User: The target is an antitoxin VbhA domain-containing protein, possibly just one domain of it: MEHEKILVHETTLEHALDVAIANQKEAQRLLDGAKAAFAAGDISEERVLQLESLLAVAAEDVKRVTKEQ

The starting design is an 80-residue minibinder: SELLDKLIKLAEEIRDLASELEDDPEIVRMSQIVLDRIERVVESGEDDEEELEKLIKYAEFFKEFLKKAVEKERARRENQ

Predicted complex (target, then binder):
């Protein structure tokens, strides 16, 4: 229980990095899929542009969390 | 701070709009990624105004995207 309090602090920082990395990976996957769907005529360019912006936000999040460590 | 309060309000608006789009799993995932970023910034108490304003501008851009998607979804429902 006291051991858990110490781990929660370090785990919180590791969770932030893990979440940011997972979000970047998911944003990249979504963007790759959206580019393929746009090329096939299944979705609009607007979704591709949103996912490019989302990936940039996720990449900046990883960079910031890494720097804070 | 005023900028953090604005982000909190944008997060609430994004969550509300996304709730109308629960059948689009990609929009749900995009929305969660955006909300995770905003939550982290708010919880940390970020005070770099340039960084806060950049995130606010992005959140507003994403909110407008969701509004268009909600309008499209509402029109689809009316055609059923």
């Amino acid at each position: 229980m006291e051991h858990e309090k110490i781990l929660v602090h370090e785990t919180t920082l590791e969770h932030a990095l893990d979440v940011a990395i997972a979000n970047q990976k998911e944003a990249q996957r979504l963007l790759d899929g959206a580019k393929a769907a746009f090329a096939a005529g299944d979705i609009s360019e607007e979704r591709v542009l949103q996912l490019e912006s989302l990936l940039a936000v996720a990449a900046e999040d990883v960079k910031r969390v890494t720097k804070e460590q | 701070s005023e900028l953090l309060d604005k982000l909190i309000k944008l997060a609430e608006e994004i969550r509300d709009l996304a709730s109308e789009l629960e059948d689009d799993p990609e929009i749900v995932r995009m929305s969660q990624i955006v909300l995770d970023r905003i939550e982290r910034v708010v919880e940390s108490g970020e005070d770099d105004e340039e960084e806060l304003e950049k995130l606010i501008k992005y959140a507003e851009f994403f909110k407008e995207f969701l509004k268009k998607a909600v309008e499209k979804e509402r029109a689809r429902r009316e055609n059923q």

Where do they meet?

Advisor: All structures and binding outcomes here are computed, not measured. The site lies on the target's helices, where A27, L30, L51, L54 and V57 form a nonpolar patch. Polar and charged residues surround it, with E46 and R47 at one end and E60, D61, R64 and E68 at the other. The binder covers this surface mainly with helices 2 and 3. Each variant is compared with the parent, meaning the best design so far.

User: What does I33→H do in the binder's helix 2?

Advisor: It ranks far worse than the parent. Binder I33 nestles among target N23, E26, A27 and L54, whereas the histidine variant cannot be placed reliably on the target. A polar ring probably fits poorly in a space partly lined by alanine and leucine.

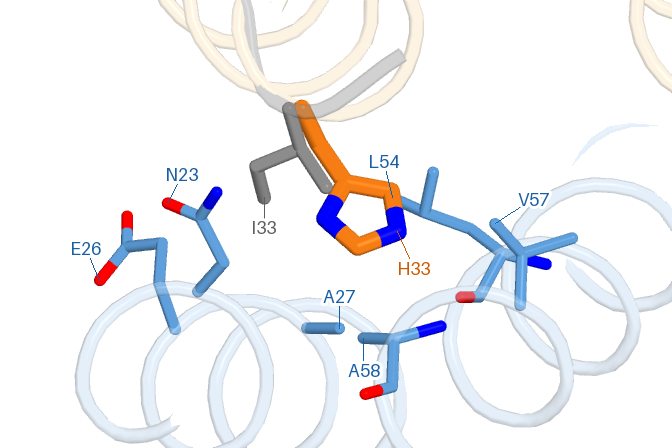
I33→H overlaid on the parent's pose, with the old side chain gray, the new one orange, and target residues including N23, E26, A27 and L54 blue. The close-ups each come from a single predicted structure, whose polar contacts are dashed; the description keeps to bonds found in a majority of the models.

User: And M30→I, a turn earlier on that helix?

Advisor: Predicted affinity falls. Binder M30 lies against target Q50, L51 and L54, and isoleucine reaches only the leucines. Binder Y58 also loses target L54, and binder F65 loses target E46. A shorter, branched side chain may follow this surface less well than flexible methionine.

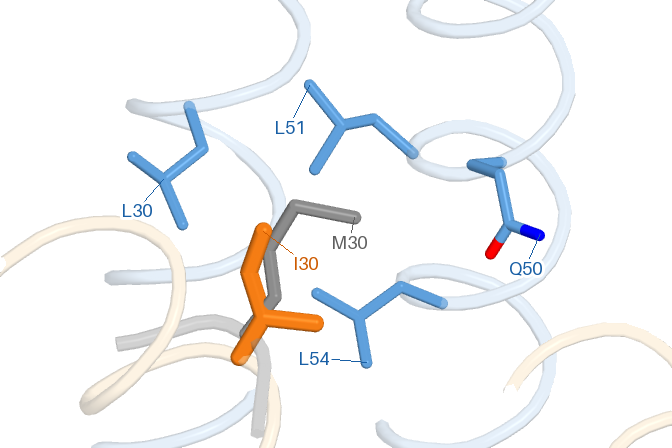
M30→I beside target L30, Q50, L51 and L54.

User: How does Y58→F in helix 3 fare?

Advisor: It scores far below the parent. The tyrosine rests on target S53, L54 and V57, but with phenylalanine no dependable binding arrangement emerges. The mutation removes only a hydroxyl, so that group seems to matter, although no modelled hydrogen bond to the target explains why.

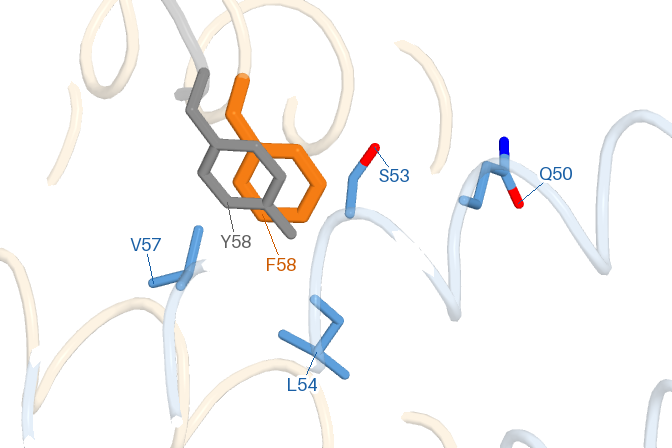
Y58→F with target Q50, S53, L54 and V57.

User: What about reversing a charge on binder helix 2 with E26→R?

Advisor: This is predicted to destabilize the complex severely. Binder E26 touches target L30 and forms a salt bridge with target R47, while the variant's placement is uncertain. Arginine would put a positive charge beside R47, likely turning attraction into repulsion.

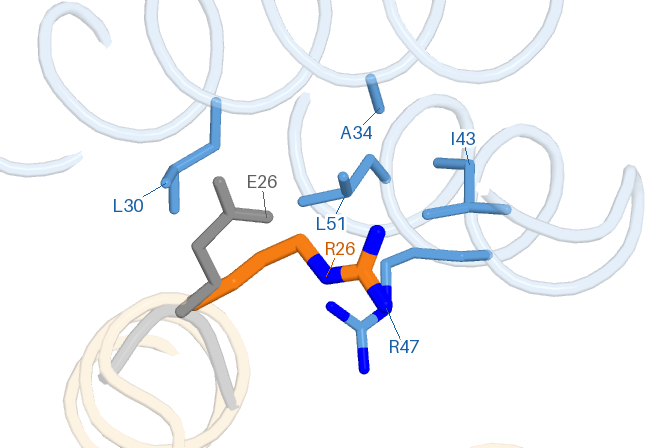
E26→R overlaid on the parent's pose, near target L30, R47 and L51.

User: What happens with F65→N in helix 3?

Advisor: It ranks about level, and the parent stays. Phenylalanine leans on target E46 and Q50, which asparagine only grazes. Salt bridges from binder D24, R37 and E51 disappear, while binder R37 and R40 gain contact with target E60 and V65, respectively. The large ring appears dispensable here.

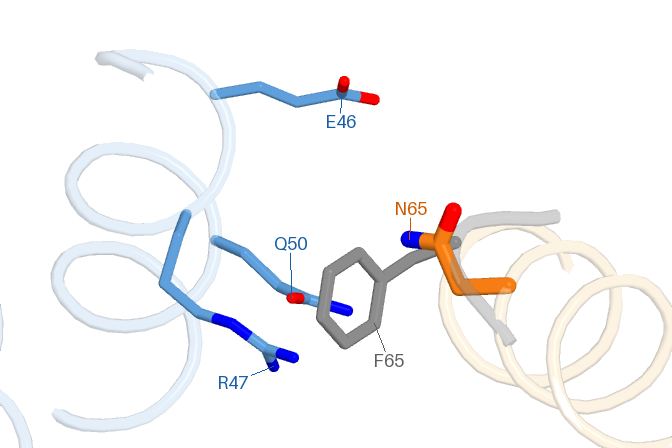
F65→N next to target E46, R47 and Q50.

User: And S44→I, at the end of helix 2?

Advisor: It ranks better and becomes the parent. Serine has no consistent contact with the target, and isoleucine just brushes target R64 and E68. Binder R37 gains contact with target E60, while binder E51 loses its salt bridge to target R64. Isoleucine may offer some cover to the carbon stems of the charged side chains, though such light contact is only a partial explanation.

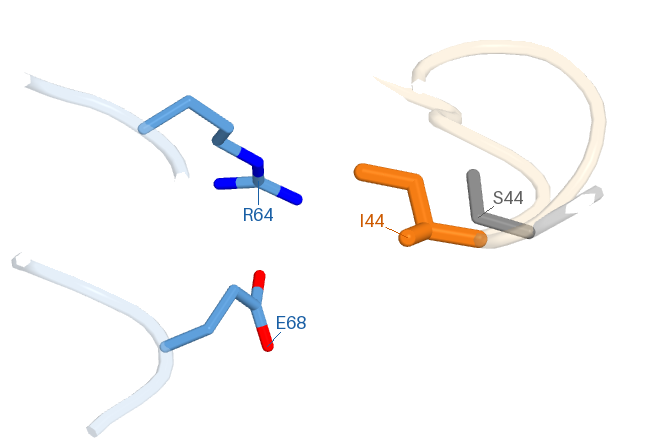
S44→I with target R64 and E68.

User: With I44 in place, what does M30→V do?

Advisor: Predicted affinity falls sharply. The parent's methionine sits against target L51 and L54, and the valine variant has no trustworthy docked position. Like isoleucine, valine branches near the backbone, and it is shorter still. The two results suggest that this position needs reach, and perhaps methionine's greater preference for a helix.

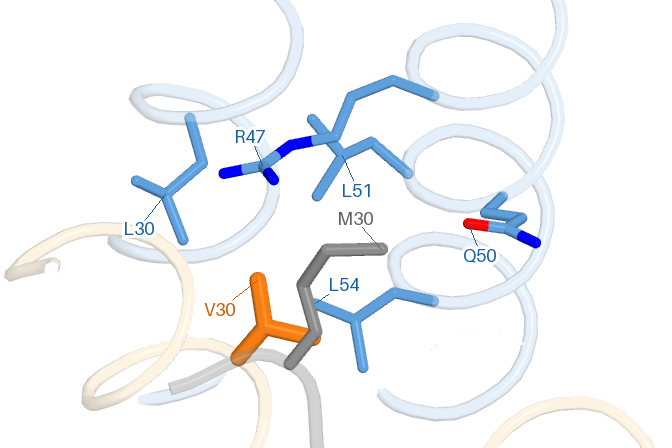
M30→V among target L30, R47, Q50, L51 and L54.

User: How about E46→Y, in the binder's loop between helices 2 and 3?

Advisor: Predicted affinity is essentially unchanged, so the mutation is not kept. Glutamate forms a salt bridge with target R64, and tyrosine lies against that arginine instead. Binder R40 gains packing with target D61, while binder D24 loses its bridge to target R47. Aromatic contact may roughly replace the charge pair at this edge.

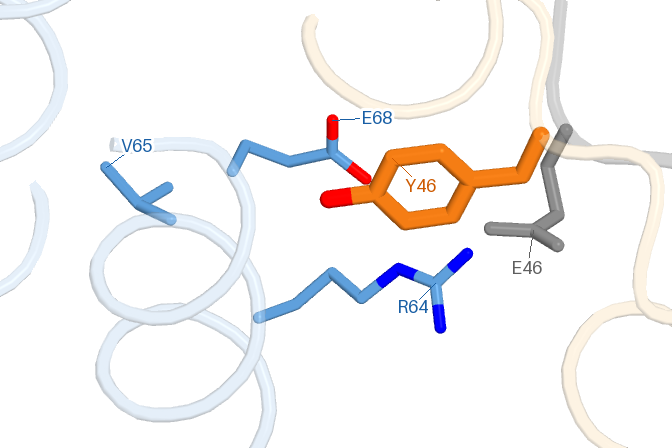
E46→Y near target R64, V65 and E68.

User: What comes of R29→S in binder helix 2?

Advisor: It scores above the parent and is carried forward with I44. The arginine forms a salt bridge with target E26 but also sits near the target's own R29. Serine still touches E26, now through a hydrogen bond, and plausibly relieves that repulsion. Binder R40 gains packing with target D61. The variant comes out ahead even though binder D24 loses its bridge to target R47, and binder F65 and K68 lose their contacts with target E46.

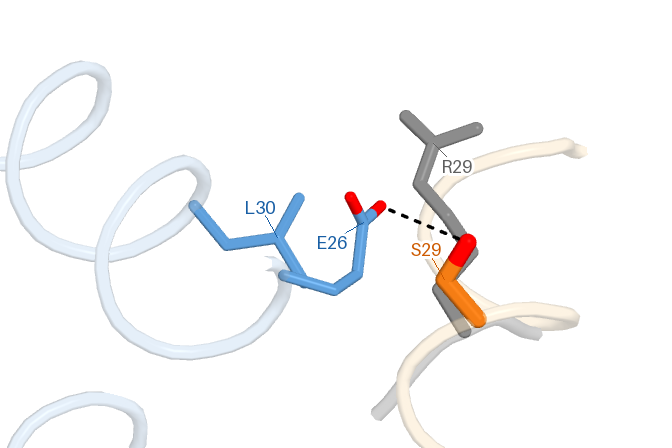
R29→S beside target E26 and L30.

User: What about R40→E + F61→V, in helices 2 and 3?

Advisor: The pair is computed to be strongly unfavorable. Binder R40 contacts target A16, D61 and V65, with a hydrogen bond to the A16 backbone and a salt bridge to D61. Glutamate keeps only V65. Binder F61 rests on target Q50, which valine hardly reaches. Both the lost charge pairing and the lost ring could contribute, and their effects cannot be separated.

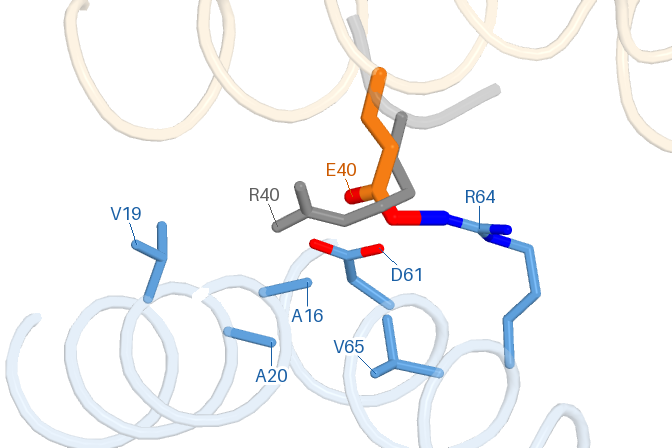
R40→E with target residues including A16, D61, R64 and V65.

User: And R37→E + Y58→S, on the same two helices?

Advisor: This variant ranks far worse. Binder R37 touches target V57, E60 and D61 and forms a salt bridge with D61. Glutamate keeps V57 but brings a negative charge close to D61. At binder position 58, contact with target S53, L54 and V57 dwindles to a faint touch on S53. The binder also shifts, losing the R40 hydrogen bond to target A16 and the I44 contact with target E68. Repulsion and lost aromatic packing are both plausible causes.

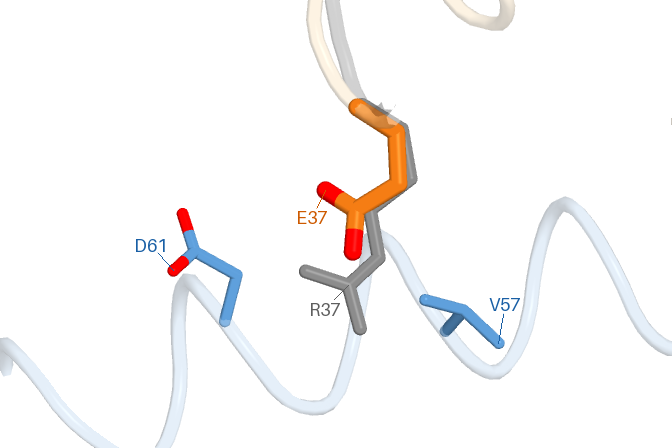
R37→E near target V57 and D61, with the parent binder overlaid on the new pose.

User: How does V34→A + V41→A in helix 2 compare?

Advisor: Predicted affinity rises, and both alanines join the parent. Their own contacts do not explain it: position 34 skims target L54 before and after, and position 41 has no steady partner in either design. Elsewhere, binder E51 regains its bridge to target R64, and binder F61 gains a backbone hydrogen bond with target Q50. Binder S29 loses target E26, while binder R37 leaves target E60 and lies near the like-charged R64. Alanine may favor the helix or let it settle differently, but neither mutation can be credited alone.

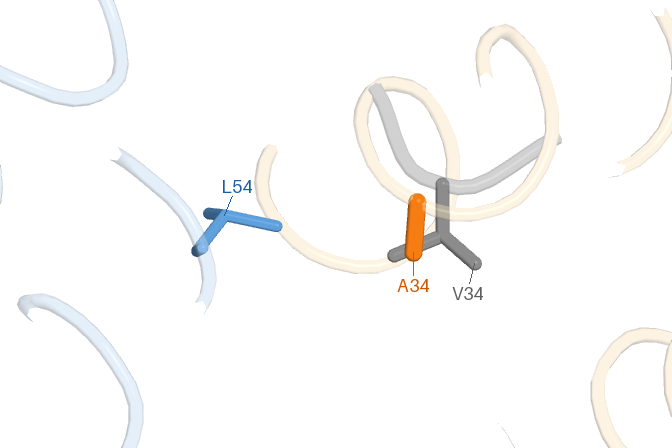
V34→A beside target L54.

User: What does E51→A do in helix 3?

Advisor: It scores about the same as the parent and is not adopted. Glutamate bridges to target R64 but lies near the negative target E60. Alanine gives up both interactions and scarcely meets R64. Binder D48 takes up a salt bridge with that arginine, and binder E46 and D48 both press against it, which may compensate.

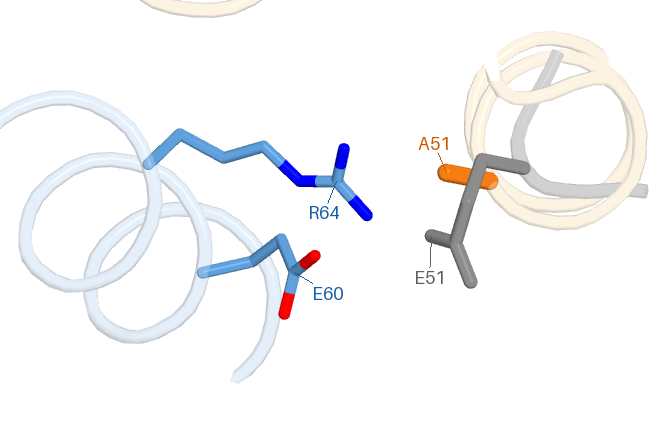
E51→A with target E60 and R64.

User: And R37→A in helix 2?

Advisor: It is predicted to stabilize the complex, making this variant the parent. The arginine touches target V57 and D61 but sits close to the positive target R64. Alanine keeps contact with D61 without that charge. Binder A41 and I44 now settle against R64, and binder R40 against target A16, although binder E51 loses its bridge to R64. A small, neutral residue probably allows a closer fit. This is consistent with the earlier glutamate, which also meets a like charge, though its effect is mixed with that of Y58→S.

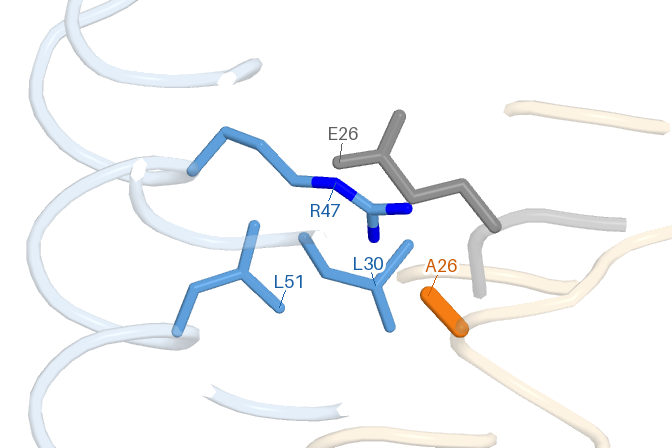
E26→A with target L30, R47 and L51.

User: What about binder E26→A + F62→S, in helices 2 and 3, which comes just before R37→A and is compared with the parent that still has R37?

Advisor: It scores far below that parent and is not carried forward. Binder E26 contacts target L30 and pairs with target R47, while binder F62 only grazes target Q50. The variant has no reliable placement. Losing the salt bridge would agree with the E26→R result, but replacing phenylalanine with serine could also weaken the binder's own fold.

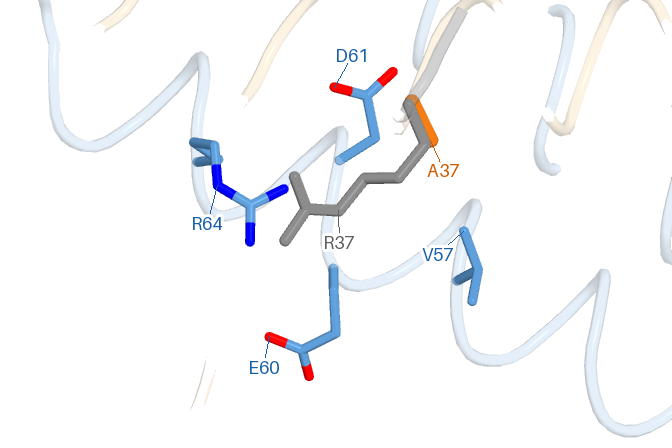
R37→A among target V57, E60, D61 and R64.

User: With A37 in place, how does F61→Y in helix 3 fare?

Advisor: It is computed to be about neutral, so phenylalanine stays. Both residues contact target Q50 and S53 and keep the backbone hydrogen bond with Q50, but tyrosine loses target L49. The added hydroxyl brings no evident benefit.

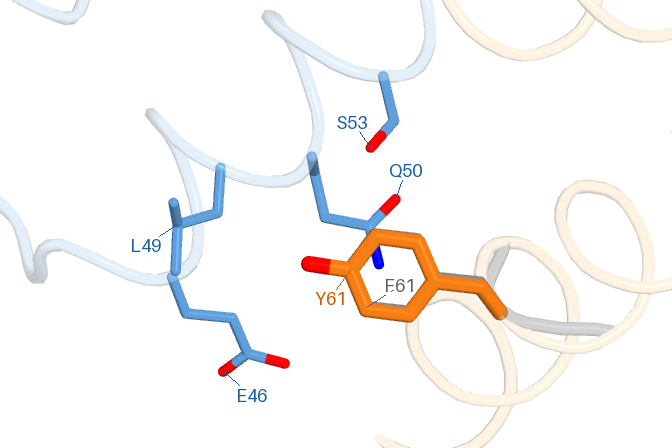
F61→Y beside target E46, L49, Q50 and S53.

User: Which design ranks best overall?

Advisor: The one carrying R29→S + V34→A + R37→A + V41→A + S44→I, which ranks far better than the start and has a confidently predicted interface: SELLDKLIKLAEEIRDLASELEDDPEIVSMSQIALDAIERAVEIGEDDEEELEKLIKYAEFFKEFLKKAVEKERARRENQ

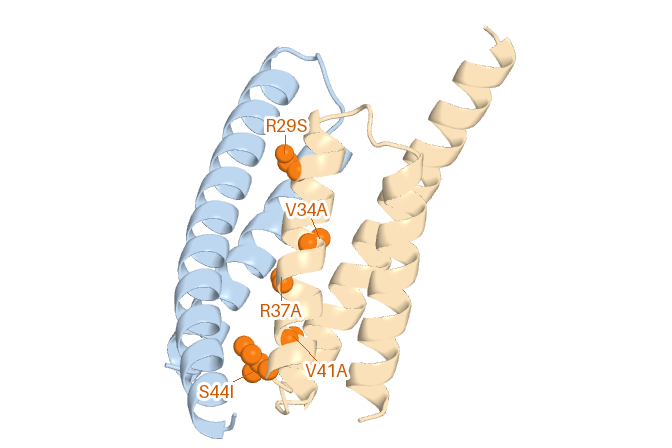
The final complex, with the target pale blue, the binder pale orange, and side chains that differ from the start as orange spheres.

User: What does this target want from a binder?

Advisor: The predictions favor a closely fitted core around target L54. That means a long, flexible methionine at binder position 30, a nonpolar isoleucine at 33 and a tyrosine at 58. Complementary charges flank the core, with binder E26 facing target R47 and binder R40 facing target D61, though R40 is changed only in a double mutation. Binder D36 adds a hydrogen bond to target N23, and either phenylalanine or tyrosine at 61 covers target Q50 and S53.

They also favor small, uncharged residues at binder positions 29 and 37, where the target presents both charges side by side, along with isoleucine at 44 and alanines at 34 and 41 taken together. Binder positions 46, 51 and 65 tolerate the replacements tried. The changes to avoid are shorter, branched residues at 30, histidine at 33, loss of the tyrosine at 58, even to phenylalanine, and a positive charge at 26 opposite target R47.